Substitutions in a minibinder against a MOSC domain protein

The target is a MOSC domain-containing protein from Dermatophilaceae, possibly a single domain of the full protein. Its site consists mostly of strands, bordered by loops, and mixes nonpolar side chains with charged ones.

Target sequence: MSEQAQGPVVVTVAIYPTKGEAGQTLDAADIEAQGLAGDRRKKRPVHLVGAGETPETTRANLFLDLTDDQLGALLEHTVRVGDAALFISERPTGCPGVYAVVAESGRVAVGDHLTILPGSPA

Starting binder, 70 residues: SIRVDVEVDGDRVRVRYESGEITLEAKEQYGYYVAFARLRDRRDREYNLHIIYREKDGKRKLYVYLERVR

Co-folded model of the target and the binder:
Amino acid sequence: MSEQAQGPVVVTVAIYPTKGEAGQTLDAADIEAQGLAGDRRKKRPVHLVGAGETPETTRANLFLDLTDDQLGALLEHTVRVGDAALFISERPTGCPGVYAVVAESGRVAVGDHLTILPGSPA
Amino acid sequence: SIRVDVEVDGDRVRVRYESGEITLEAKEQYGYYVAFARLRDRRDREYNLHIIYREKDGKRKLYVYLERVR
Repeated sequence: MSEQAQGPVVVTVAIYPTKGEAGQTLDAADIEAQGLAGDRRKKRPVHLVGAGETPETTRANLFLDLTDDQLGALLEHTVRVGDAALFISERPTGCPGVYAVVAESGRVAVGDHLTILPGSPA
Repeated sequence: SIRVDVEVDGDRVRVRYESGEITLEAKEQYGYYVAFARLRDRRDREYNLHIIYREKDGKRKLYVYLERVR
């Protein structure tokens, strides 16, 4: 009862190499400062969404098994996902989920868990 | 646990902790400065230090996260 499993899991990893075309789902991707390898360049490098979304409903990169409200509660937290660390920076306008900037580059895979790094503003 | 004191000036980050002082160069991403360091305390424990900050309208917001490596 007191010991929960690890945090939410990455269900889908997707990239969208070409604007206006269907995306690609991947088993894993490298996340760099500019976003996921193979994704087209954007000003917002990583888009995370919660349960109920697919690459066809929202062109996001990481699909997690938590609610949109739970995901929004991560604003201004840094999370570990696989080997990457992401600072959850803002809500998009007009679509679900959150955007993140990359605090530490690394590989993320389907089945990786999201954990919240301890810390607070100094 | 390890305590850190973080000071920022432009893209320069100064970190003081029990085992010393380091200076980092932050990279700017989407209006935030982002810096990373691996620190080691006196008991040889390792930590990932993540620093995120921005300056807006003359005000500064600073976020400091520590993660025990093991």

All structures and outcomes here come from computer predictions of the interface, and none has been measured.

At the start, binder L62, V64 and L66 form backbone hydrogen bonds with target A122, S120 and P118. The alternating binder residues K61, Y63, F-free of that backbone pairing, use their side chains to reach target E76, while binder Y65 lies against target H77, T78 and L117 and binder E67 forms a salt bridge with target R80. From neighboring strands, binder Y32 and I52 meet target F87, and binder V34 and H50 meet target A103 and E104. Each trial modifies the incumbent, the best design so far, and is compared with it.

Trial 1, Q29H, is predicted to weaken binding. The glutamine grazes target A33, V101 and V102, whereas histidine settles against A33 alone. A flexible amide may suit this spot better than a ring, though such light contacts explain little. Q29 stays.

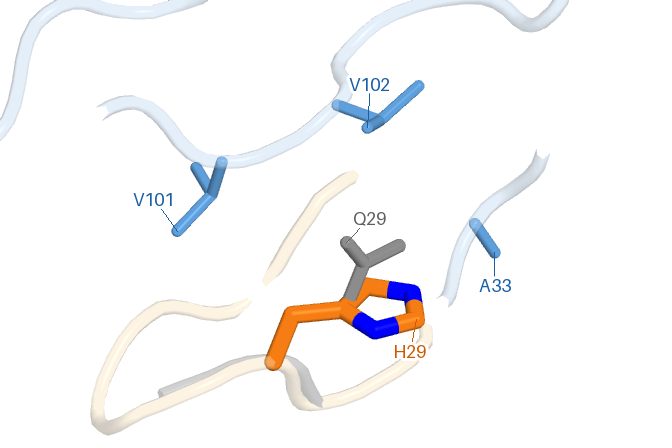
Q29H beside target A33, V101 and V102, with the old side chain gray, the new one orange and target residues blue. Each close-up shows one of several predicted models, with close polar atoms joined by dashes; the discussion ignores those that don't recur across predictions.

In trial 2, Y65F is computed to be favorable. Removing the hydroxyl costs a hydrogen bond to the backbone of target E76, but the ring keeps target H77, T78, L117 and G119 and adds F87. Elsewhere, binder Y30 loses target R44. The ring probably sits better among nonpolar neighbors without a hydroxyl to accommodate. Y65F joins the incumbent.

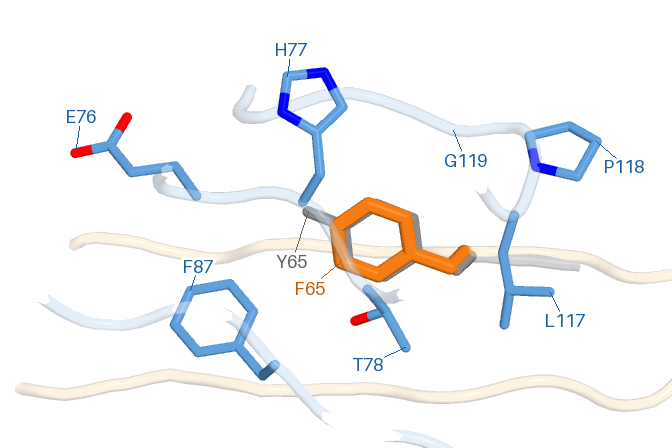
Y65F among target E76, H77, T78, F87 and L117.

Trial 3, Y63R, reduces predicted binding. Tyrosine hydrogen-bonds to target E76 and lies against E76, F87 and P121. Arginine makes a salt bridge with target E76, touches F87, P121 and A122, and bonds to the P121 backbone. These contacts look attractive, but they may not repay the cost of stripping water from a charge and losing a flat ring. Y63 stays.

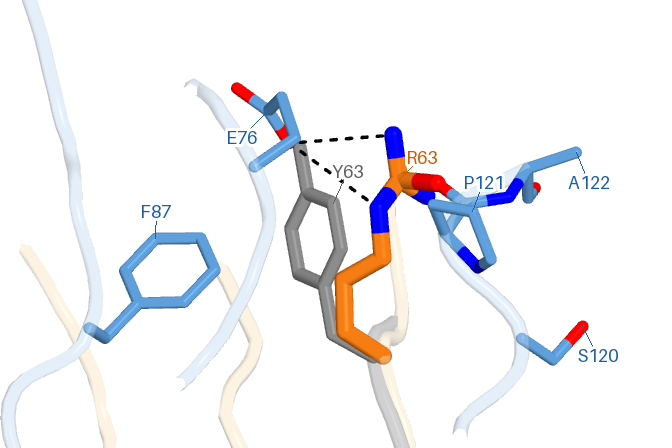
Y63R with target E76, F87, P121 and A122.

Trial 4, F36H/Y63F/E67Q, is computed to be strongly unfavorable. Binder position 36 still meets target E104, position 63 loses its hydrogen bond to target E76 and its contact with P121, and position 67 trades its salt bridge with target R80 for a hydrogen bond. New bonds from binder Q29 and Y32 to the target backbone do not compensate. The lost charge pair is a plausible cause, but no substitution is isolated, and all are dropped.

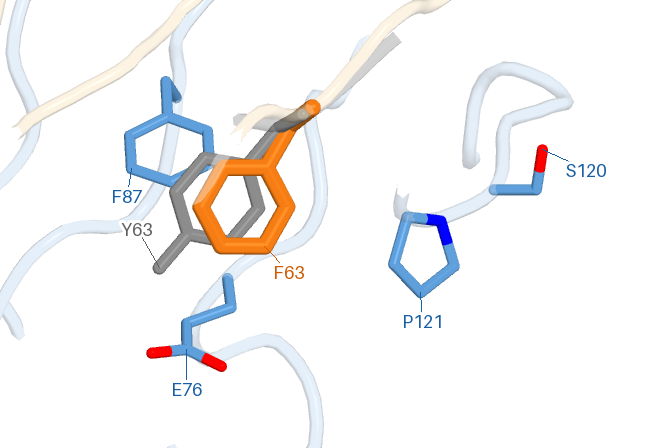
Y63F with target E76, F87 and P121.

With L66F in trial 5, predicted binding is essentially unchanged. The backbone hydrogen bond to target P118 persists, and the ring adds contact with that proline to no evident benefit. This position seems to work mainly through its backbone. The incumbent keeps L66.

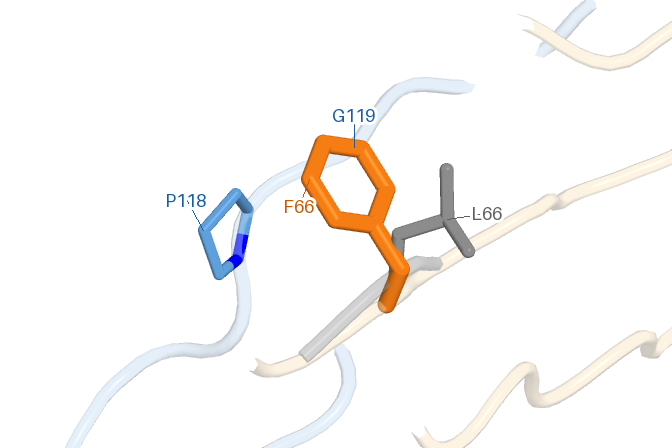
L66F beside target P118 and G119.

Trial 6, H50S, is predicted to weaken binding greatly. In the incumbent, histidine rests against target E104 and L117. With serine the binder cannot be placed reliably, so there are no new contacts to read. Serine is probably too small to fill the space between the two proteins. H50 stays.

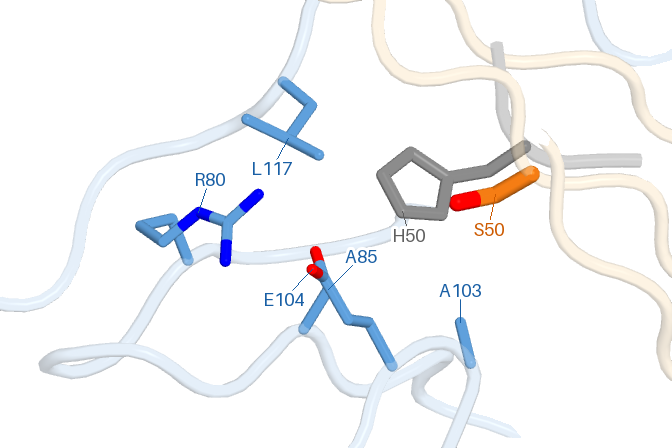
H50S with target A85, A103, E104 and L117.

In trial 7, F36I improves predicted binding. Both side chains lean on target E104, and binder H50 loses its contact with that residue, so the contacts do not explain the gain. Isoleucine branches close to the backbone and generally favors strands, which may help in this binder strand. The incumbent now carries F36I/Y65F.

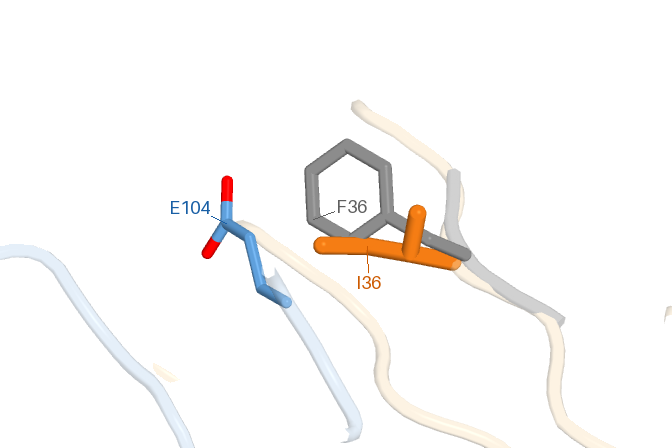
F36I against target E104.

Trial 8, N48T, is computed to be about neutral. Asparagine skims target R80 and E104, threonine skims only E104, and binder H50 regains contact with target E104. Position 48 appears peripheral, and the substitution is not kept.

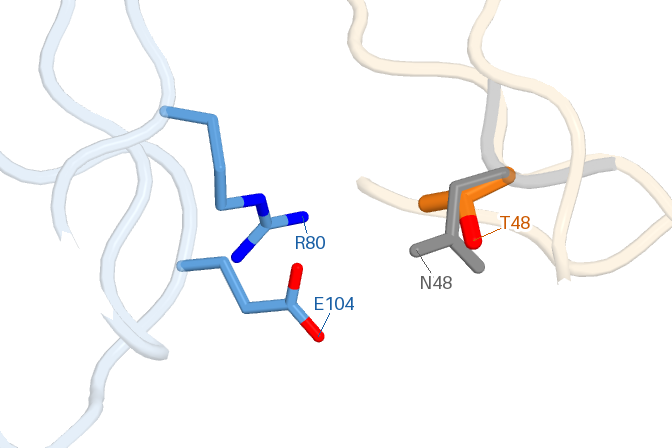
N48T near target R80 and E104.

Trial 9, R70N, leaves predicted binding about the same. Neither residue makes lasting contact with the target from the binder's tail, which probably explains why the charge is dispensable. The incumbent stands.

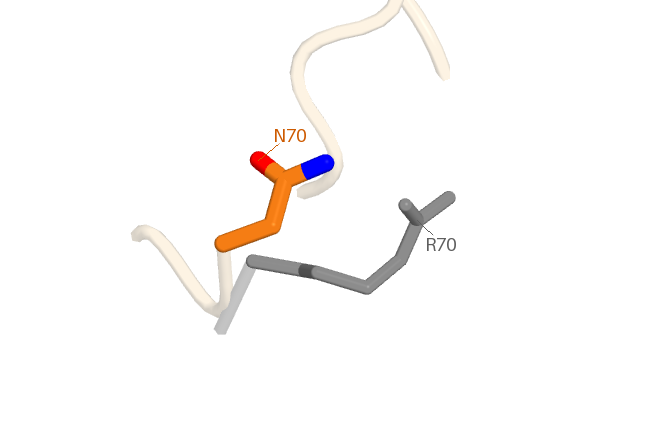
R70N, with no target residue close enough to draw.

For D44G in trial 10, predicted binding is again little changed. This strand position does not engage the target before or after. Glycine often destabilizes strands, so a neutral interface prediction need not mean the fold is unaffected. D44 stays.

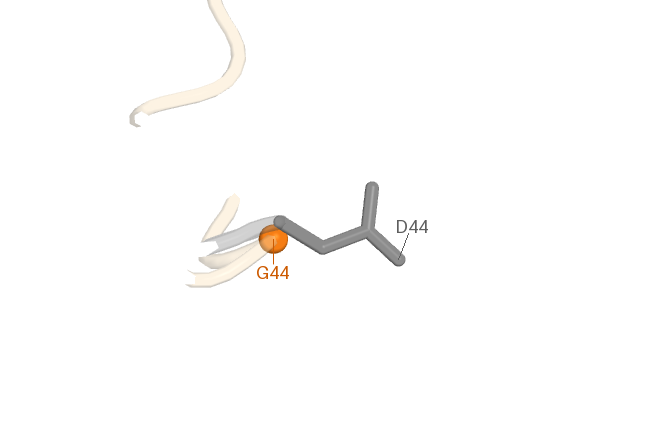
D44G, with no target residue within drawing range.

Trial 11, H50Y/I52K/Y63F, sharply reduces predicted binding. In the incumbent, H50 touches target L117, I52 touches target F87, and Y63 engages target E76 and F87. The variant has no dependable placement. A lysine charge beside the nonpolar target F87 is a reasonable suspect, although tyrosine may also fit poorly at binder position 50. The set is discarded.

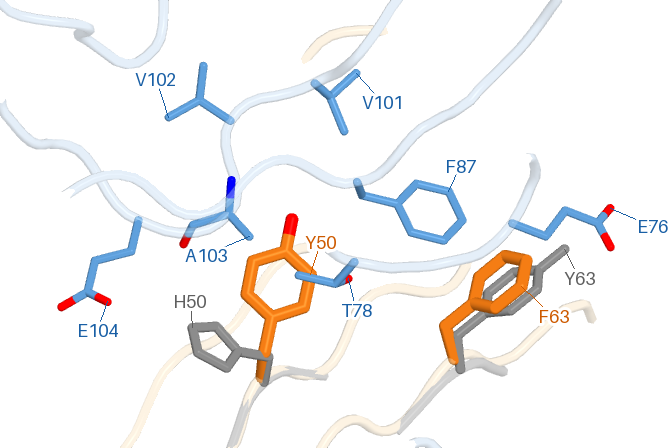
H50Y and Y63F, laid onto the earlier design's pose, with target E76, F87, A103 and E104.

Trial 12, Y30R/I52V/F65R, is computed to be highly unfavorable. Binder R30 gives up target Q34 and P45 and sits near the like charge of target R44. Binder V52 still reaches target F87. Binder R65 bonds to the backbone of target E76 and touches L117 and P118, but leaves H77, T78, F87 and G119. Repulsion and lost ring packing could both contribute, and nothing is kept.

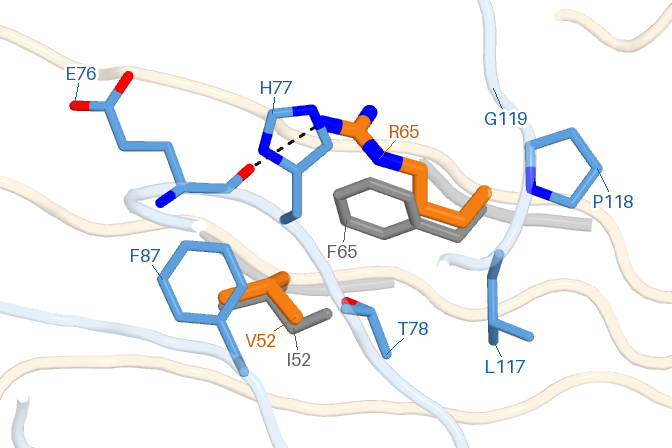
F65R and I52V with target E76, F87, L117 and P118.

In trial 13, I36N/F65W/L66M is predicted to weaken binding substantially. Binder N36 exchanges packing against target E104 for a hydrogen bond to the A103 backbone. Binder W65 gains target P118 and a hydrogen bond to T78 but loses F87, while binder M66 preserves the backbone pairing. Binder H50 also shifts from target L117 to E104. The new polar bonds seem a poor exchange for the lost packing, though the effects cannot be separated. The incumbent holds.

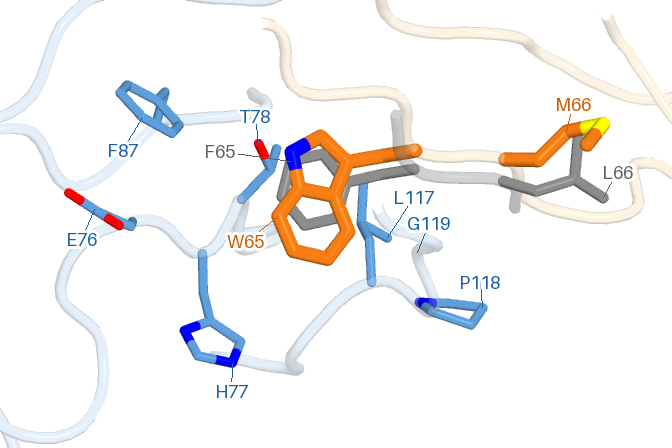
F65W and L66M with target T78, F87, L117 and P118.

Trial 14, V34F/F65N/L66V, reduces predicted binding. Binder F34 extends from target A103 to V101 and V102, and binder V66 keeps its backbone bond while adding target S120. Binder N65 hydrogen-bonds to target T78 and the backbone of L117 and P118, but loses H77, F87 and G119. Losing the ring may outweigh the additions. None is carried forward.

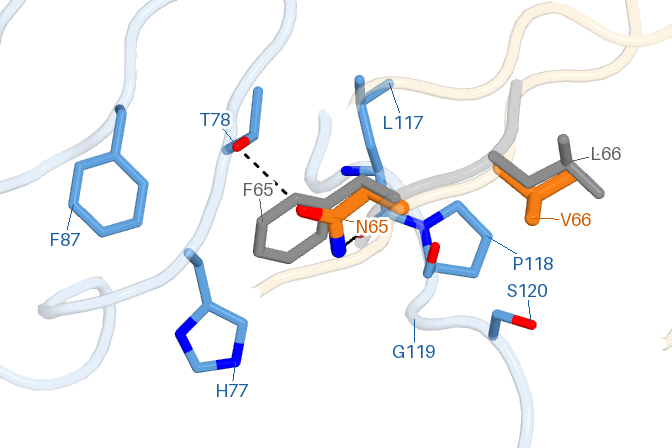
F65N and L66V with target T78, F87, L117, P118 and S120.

Trial 15, A37S/H50F/R60L, is predicted to strengthen binding. Where histidine touches only target L117, phenylalanine spans A85, A103, E104 and L117, and binder E67 no longer sits near the like charge of target E104. Binder positions 37 and 60 make no persistent target contact in either form. A nonpolar ring on a largely nonpolar patch is the likeliest explanation, although H50F is not tested alone. All three enter the incumbent.

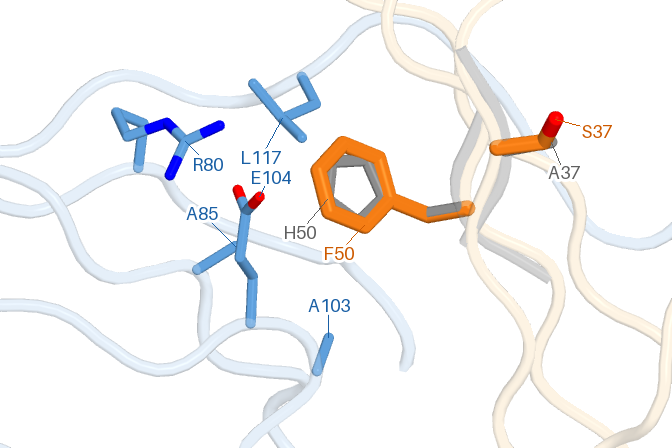
H50F and A37S with target A85, A103, E104 and L117.

Trial 16, Y63F, is computed to be roughly neutral. The ring stays against target E76 and F87 while losing the E76 hydrogen bond and the P121 contact. Binder K61 gains a salt bridge with target E76, which may compensate. The hydroxyl thus looks dispensable here, suggesting that the accompanying substitutions drive the losses in trials 4 and 11, although those use different incumbents. Y63 stays.

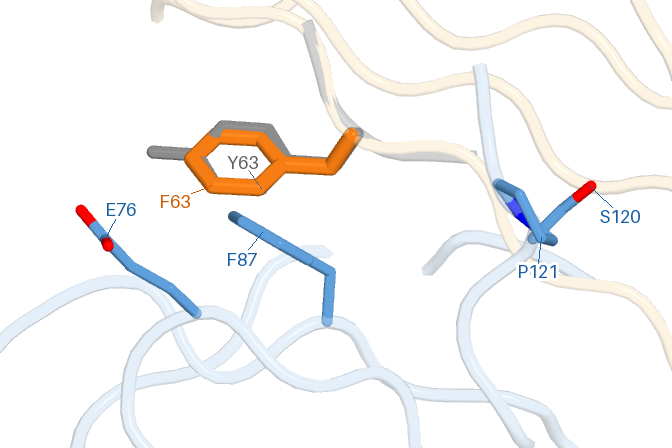
Y63F beside target E76, F87, S120 and P121.

The best design overall carries F36I/A37S/H50F/R60L/Y65F. Its predicted binding is greatly improved over the start, and its interface is modelled with confidence.

Final binder: SIRVDVEVDGDRVRVRYESGEITLEAKEQYGYYVAISRLRDRRDREYNLFIIYREKDGKLKLYVFLERVR

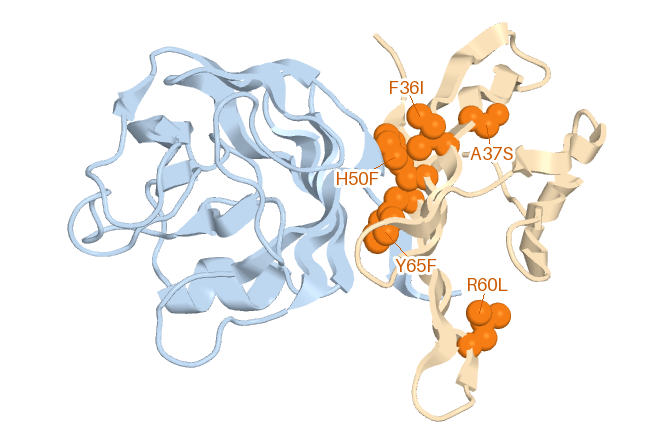
The final complex, with the target pale blue, the binder pale orange and side chains that differ from the start as orange spheres.

The predictions favor a binder that pairs its backbone with target P118 and S120, through positions 66 and 64, and covers the adjoining surface with nonpolar side chains. Phenylalanine is preferred at binder position 65, against target F87 and L117, and probably at 50, over target A85 and A103. Binder position 63 suits an aromatic ring with or without a hydroxyl, and 36 does better with isoleucine than phenylalanine. The best design also retains binder Y32 and I52 around target F87, binder V34 on target A103, binder Y30 on the target's loops, and the salt bridge from binder E67 to target R80.

The predictions disfavor serine at binder position 50 and arginine at 63. With less certainty, because the substitutions come in groups, they also argue against positive charge near target R44 or F87, removing the charge at binder position 67, and trading packing at binder positions 36 and 65 for hydrogen bonds.